Mutations at the interface between a minibinder and a Kocuria polyketide cyclase

The target was a polyketide cyclase from Kocuria. The site combined a strand available for backbone pairing with a neighbouring, largely helical surface bearing hydrophobic and charged side chains.

Target sequence: MAEDPEKQWQHSDSIDIVVEPEVLYDMVTNPKRIGEWSPICRGGEWKNSGTGKVGDVFTGRNVVGDVEWTTISEVLVADHPREFAWLVAPDLGGVARWSYIIEPTDNGSRLTETWHVLPTGREWLRKNRGEDAPDKRREAARRGIPETLAAIKRVAENEAANGC

Starting sequence of the 79-residue minibinder: MDEPLSEAERAFAEALEDLGVDPDDITEESAKKAVFAVFDKFGIDAFPEGFDVKFSGIDIASPEGLAEMRARIRRNLRR

Folding the sequences together gives this model.
Amino acid sequence: MAEDPEKQWQHSDSIDIVVEPEVLYDMVTNPKRIGEWSPICRGGEWKNSGTGKVGDVFTGRNVVGDVEWTTISEVLVADHPREFAWLVAPDLGGVARWSYIIEPTDNGSRLTETWHVLPTGREWLRKNRGEDAPDKRREAARRGIPETLAAIKRVAENEAANGC
Amino acid sequence: MDEPLSEAERAFAEALEDLGVDPDDITEESAKKAVFAVFDKFGIDAFPEGFDVKFSGIDIASPEGLAEMRARIRRNLRR
């Protein structure tokens, strides 16, 4: 029997960014720009002329060393400028949910990145990778989410400084 | 002159060896298991749909790419 403490399947972290919510949302929801802050994804594109609306699908090209793979994601929430959420591997039934939540602050925005492995993803992991996978994935998110948030902050604030 | 195996190709060959798979008898199932072992070694937490994975640009989900990977492994094992 798998123990289901919610914490082993999810992680989130936040960072304050001196950029307005609308500008930040438009930046982080552009698949072509993902490579500017992702340590793994080199970039992505909307499929079928998507524009970032609920139900639109985007791809990501990912590289670690000489291993390359493509992710496919479907937009679940597009509440400009407050929340953008997507579902990884919709053709498998949706294995993971990610989101950006943007809250206004006195000096700009607070950006929260969330990650959650869904029940379909947990079943896939049990069948294909064994039950040890949850700990590795949460540790990867615990390290990767703060790194991604810091990179987003650098890109966003650098552009705002140059644009002014 | 034979090209040496890349890091991912070497990890794939090692995973096949650990699974007891003969390089001349790589099935879709054994290749998939070996890919997941490569992902574990590289710290990759992806859910590859339809086995959409490449090593050094070689599409190991295609018959041509898997045949090329098998040939590369065989040449390097015999050296």
């Amino acid at each position: 029997m798998a123990e289901d403490p919610e914490k082993q399947w999810q992680h989130s972290d936040s960072i304050d960014i001196v950029v307005e919510p609308e500008v930040l949302y438009d930046m982080v929801t552009n698949p072509k720009r993902i490579g500017e802050w992702s340590p793994i994804c080199r970039g992505g594109e909307w499929k079928n002329s998507g524009t970032g609306k609920v139900g639109d699908v985007f791809t990501g090209r990912n590289v670690v060393g000489d291993v390359e793979w493509t992710t496919i994601s479907e937009v679940l929430v597009a509440d400009h400028p407050r929340e953008f959420a997507w579902l990884v591997a919709p053709d498998l039934g949706g294995v993971a949910r990610w989101s950006y939540i943007i809250e206004p602050t006195d000096n700009g925005s607070r950006l929260t990145e969330t990650w959650h492995v869904l029940p379909t993803g947990r079943e896939w992991l049990r069948k294909n990778r064994g039950e040890d996978a949850p700990d590795k994935r949460r540790e990867a998110a615990r390290r990767g989410i703060p790194e991604t948030l810091a990179a987003i902050k650098r890109v966003a604030e650098n552009e705002a400084a140059n644009g002014c | 002159m034979d090209e040496p195996l890349s890091e991912a190709e070497r990890a794939f060959a090692e995973a096949l060896e650990d699974l007891g798979v003969d390089p001349d008898d790589i099935t879709e199932e054994s290749a998939k298991k070996a890919v997941f072992a490569v992902f574990d070694k590289f710290g990759i937490d992806a859910f590859p749909e339809g086995f959409d994975v490449k090593f050094s640009g070689i599409d190991i989900a295609s018959p041509e790419g898997l045949a090329e990977m098998r040939a590369r492994i065989r040449r390097n094992l015999r050296r």

All structures and changes in binding were computed, not measured. In the starting model, binder K54 and S56 paired with the backbone of target E68 and D66, while binder F39, F42, I44 and F55 gathered around target V67. In the loop after the binder's second helix, F47 lay against target V95, G121, W124 and L125. Binder D40 and D45 formed salt bridges with target R129 and R137, respectively. Each mutant was made from, and compared with, the best design so far.

A8→L + P48→D + E49→R ranked far worse. In the starting binder, A8 in the first helix had hydrogen-bonded to target D66 through its backbone, while loop residues P48 and E49 had rested on target W124 and around target D91. The mutant could not be placed reliably, so any benefit of removing the like charge near target D91 remained unknown.

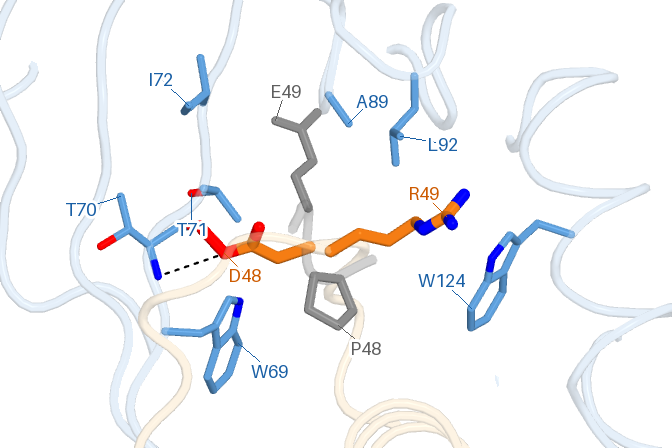
E49→R and P48→D near target A89, L92 and W124, with old side chains gray, new ones orange and target residues blue. In every panel, a dashed line is a polar contact in that particular model; a bond that most other predictions lack is treated as absent in the text.

E7→F + F42→Y + D52→I was predicted to weaken binding. In the binder's second helix, Y42 kept target V67 but lost V64, possibly because its hydroxyl suited that nonpolar patch less well. Binder I52 gained a backbone bond with target T70, whereas binder S56 lost a hydrogen bond to target D66. Position 7 remained peripheral.

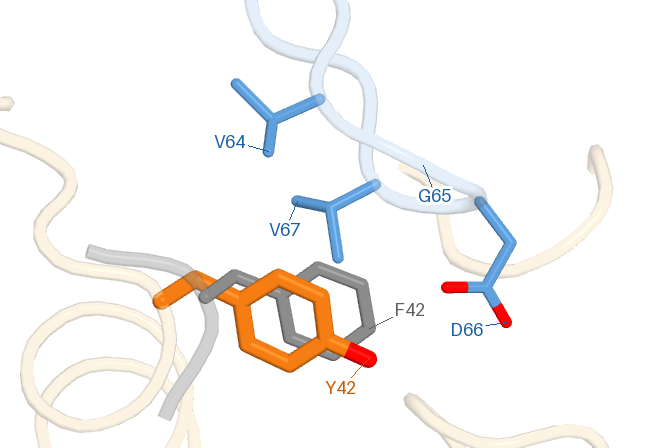
F42→Y beside target V64, D66 and V67.

For F36→N + D45→E + F51→R, predicted affinity was higher. In the second helix, N36 hydrogen-bonded to target R129, against which the phenylalanine had packed. In the loop, E45 retained packing and a backbone bond with target R137, though not the salt bridge. R51 replaced an unengaged ring, reaching target I72 and pairing with the charge of target D91. New backbone bonds to target R129 and T70 may also have helped. All three mutations were carried forward.

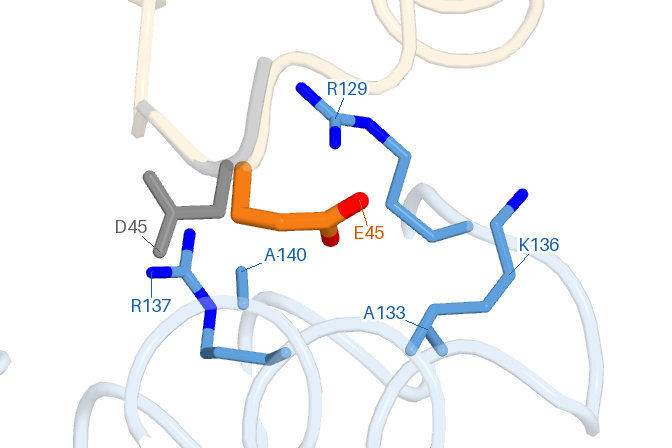
D45→E among target K136, R137 and A140.

E45→D + E49→Y + F55→K was predicted to be severely damaging. Binder E45 had contacted target R137, E49 had hydrogen-bonded to target W124, and F55 in the binder's strand had covered target V67. No dependable complex emerged, but a charged lysine against valine was a plausible liability.

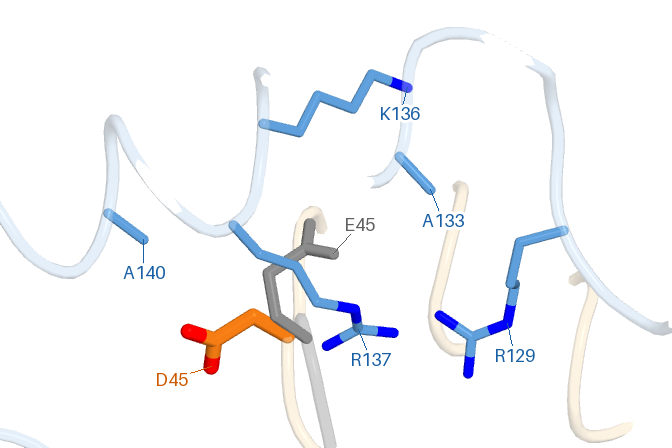
E45→D near target R129, K136 and R137.

E45→M + F55→K ranked far lower. It replaced the partners of target R137 and V67, and again the binding geometry was uncertain. The shared lysine deepened suspicion of a charge at position 55, although it was never tested alone.

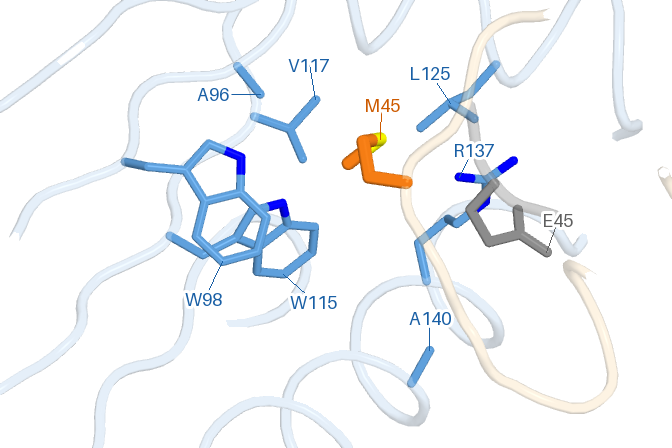
E45→M with target W98, W115, L125 and R137.

With A46→P + R51→F + F55→L, predicted affinity was much lower. Loop residue A46 had touched target W69 and made a backbone bond to target R129; proline lay against target L125 and R137 instead, perhaps because its ring constrained the loop. F51 gave up the salt bridge to target D91, while L55 still met target V67.

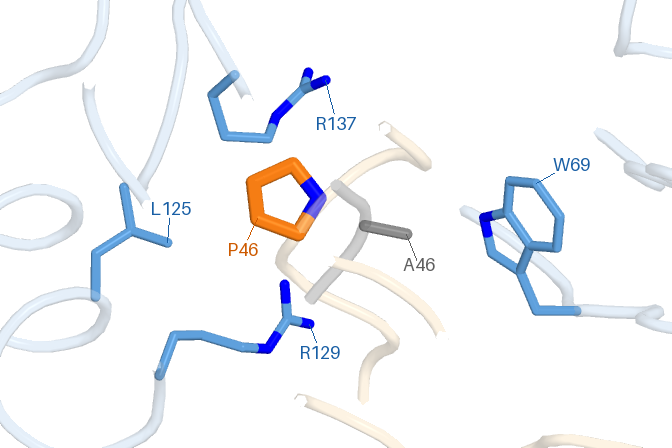
A46→P among target W69, L125, R129 and R137.

E45→D + E49→G + R51→F ranked worse. D45 preserved the contacts with target R137, but glycine lost the hydrogen bond to target W124, and F51 exchanged target I72 and D91 for A89. The loss of polar links from the loop may have outweighed that new packing.

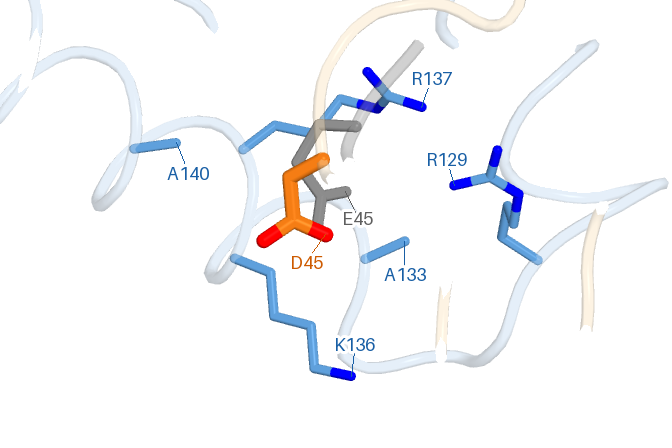
E45→D beside target A133, R137 and A140.

S6→Y + A8→R + V53→K was predicted to weaken binding greatly. Near the start of the binder's first helix, S6 and A8 had both hydrogen-bonded to target D66, while strand residue V53 only grazed the target. Larger side chains may have crowded this approach, but there was no trustworthy model to show it.

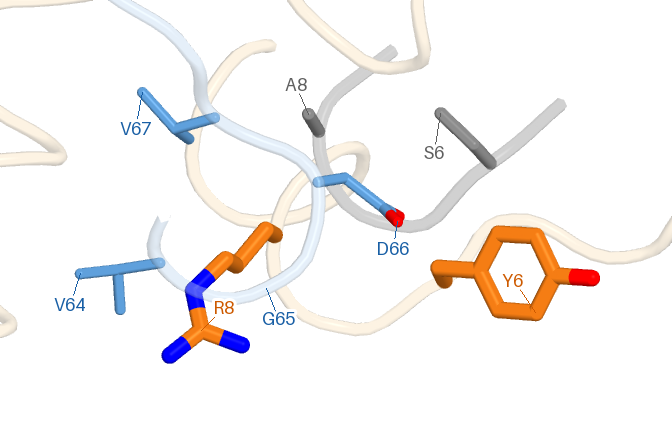
A8→R and S6→Y near target G65, D66 and V67.

A8→I + F42→W + R51→Q ranked much lower. I8 packed against target V67 in place of the backbone bond to target D66, which also lost hydrogen bonds from binder S6 and S56. W42 left target V67, and neutral Q51 kept neither target I72 nor the salt bridge to D91. The damage therefore appeared to be spread across the interface.

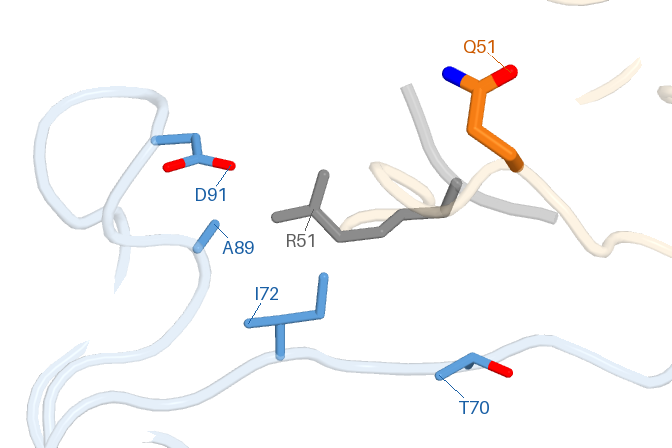
R51→Q near target I72, A89 and D91.

D40→E + F47→V + E49→Y was predicted to be tolerated, ranking about the same, and was not retained. Position 40 in the second helix stayed against target R129. The smaller V47 held target V95 and W124 but lost G121, L125 and R137, while Y49 traded a hydrogen bond for packing against target A89 and L92. Gains and losses may have cancelled.

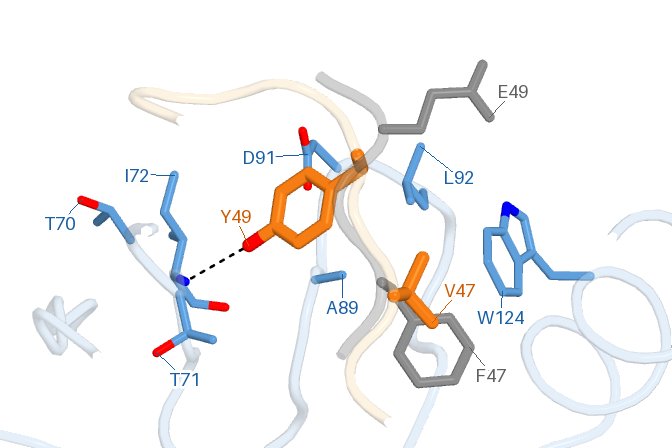
F47→V and E49→Y with target A89, L92 and W124.

E49→Q + G50→V + D52→Y was predicted to strengthen binding. Q49 moved its hydrogen bond from target W124 to D91 and touched target L92; a neutral amide can donate to a carboxylate that glutamate would repel. Y52 kept the backbone bond with target T70 and added packing against T70 and I72, the latter no longer touched by binder R51. V50 made no lasting contact. The three loop mutations were kept together.

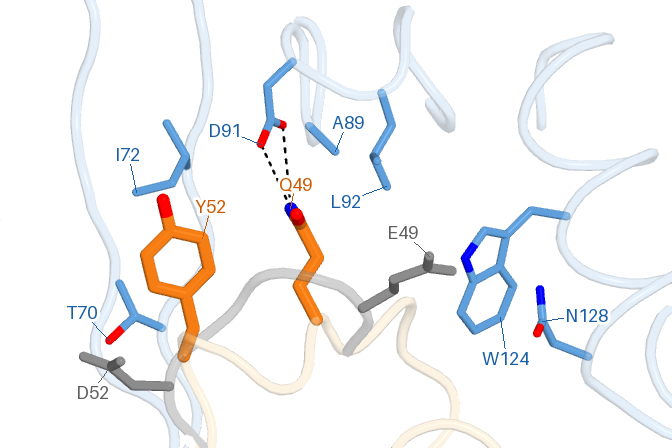
D52→Y and E49→Q beside target T70, I72, D91 and L92.

Predicted affinity was lower for F42→Y + F47→L. Y42 added contact with target V64 and a hydrogen bond to target D66, but L47 lost target G121, L125 and R137. Reduced coverage might have mattered, yet valine had lost the same contacts in a tolerated mutant, and tyrosine at 42 had already appeared in a weaker one. The contacts did not settle the cause.

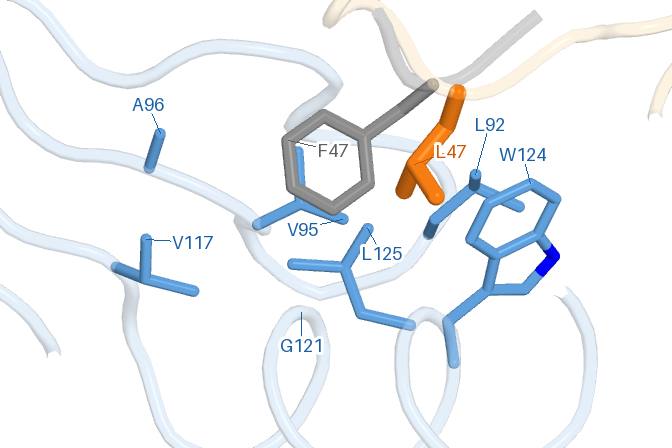
F47→L among target V95, G121, W124 and L125.

F42→L + P48→Y left predicted affinity about unchanged and was not adopted. L42 only brushed target V67, whereas Y48 kept the proline's contact with target W124 and also reached W69. Extra aromatic packing in the loop may have offset the loss from the helix.

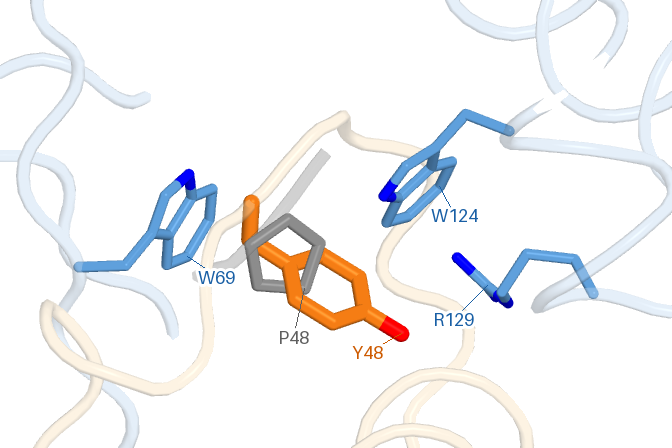
P48→Y with target W69, W124 and R129.

Q49→P + Y52→H + K54→R was predicted to be damaging. Proline lost target D91 and L92, and histidine still touched target T70 but lacked the backbone bond and the reach to target I72. In the strand, R54 engaged target E68 just as lysine had, which made the loop mutations the likelier cause.

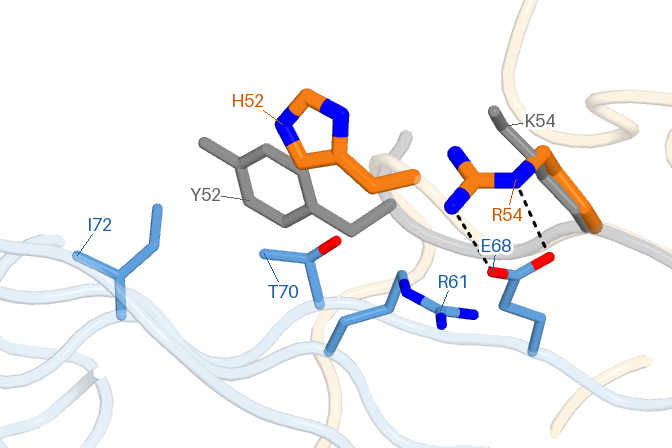
Y52→H and K54→R along target E68, T70 and I72.

F55→L + A61→G ranked higher and became the best design so far. Leucine preserved the strand's hydrophobic contact with target V67, and loop position 61 had no persistent target partner before or after. Binder S56 lost a hydrogen bond to target D66, so the contacts did not explain the gain.

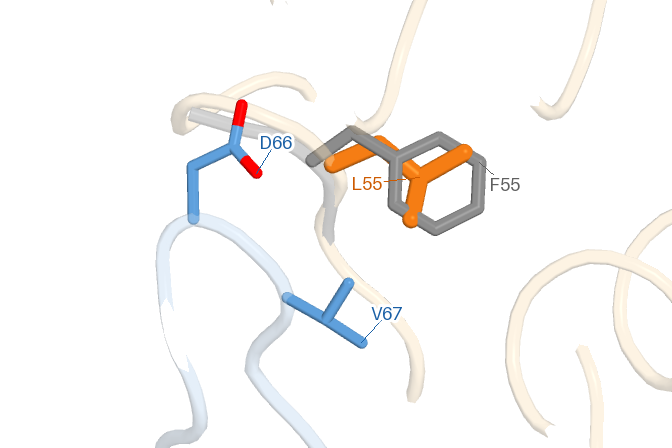
F55→L beside target D66 and V67.

E45→S + Q49→L + S56→V ranked far worse. E45 had stretched along target K136, R137 and A140, whereas the short serine reached only R137. L49 kept target L92 but could not hydrogen-bond to D91, and V56 retained backbone pairing with target D66. Binder I44 and A46 also lost their backbone bonds to target R129, suggesting a more loosely seated loop.

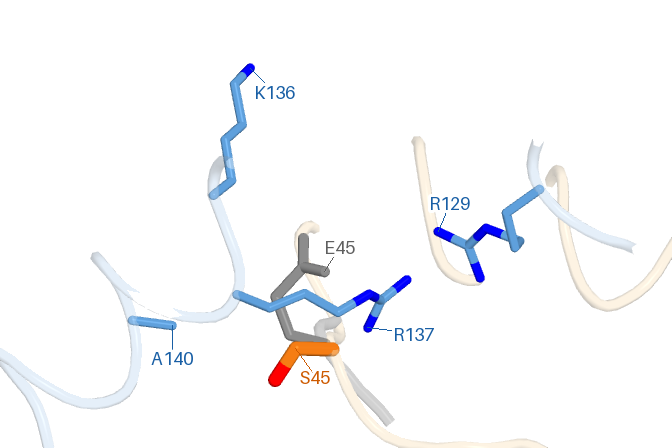
E45→S near target R129, K136, R137 and A140.

The best design overall carried F36→N + D45→E + E49→Q + G50→V + F51→R + D52→Y + F55→L + A61→G. It ranked far better than the start, and its interface was predicted with confidence.

Final sequence: MDEPLSEAERAFAEALEDLGVDPDDITEESAKKAVNAVFDKFGIEAFPQVRYVKLSGIDIGSPEGLAEMRARIRRNLRR

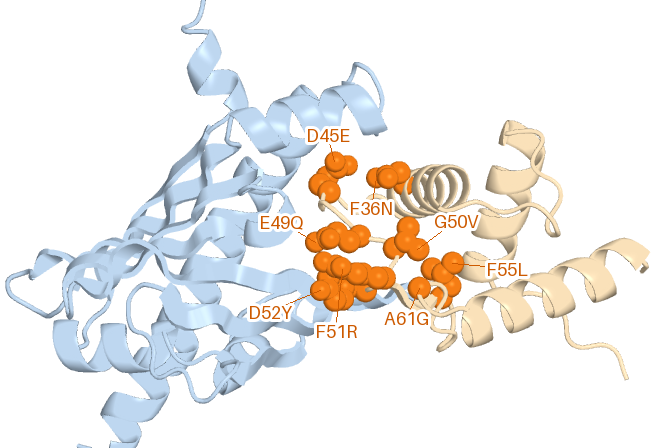
The final complex, with the target pale blue, the binder pale orange and side chains that differ from the start as orange spheres.

Taken together, the predictions favored a binder whose backbone at positions 52, 54 and 56 paired with target T70, E68 and D66, with hydrophobic residues at 39, 42, 44 and 55 around target V67. In the binder's loop, they favored backbone bonds from positions 44 to 46 to target R129 and R137, a long glutamate at 45, an amide at 49 facing target D91, and tyrosine at 52 over target T70 and I72. Binder N36 and R51 belonged to the preferred combination, and F47 covered the patch around target W124 most fully, although valine was tolerated alongside other changes.

Because mutations always came in groups, these individual preferences remained inferences. With that reservation, the predictions argued against bulky residues at binder positions 6 and 8, tyrosine or tryptophan at 42, serine at 45, proline at 46 or 49, removal of arginine at 51, and lysine at 55.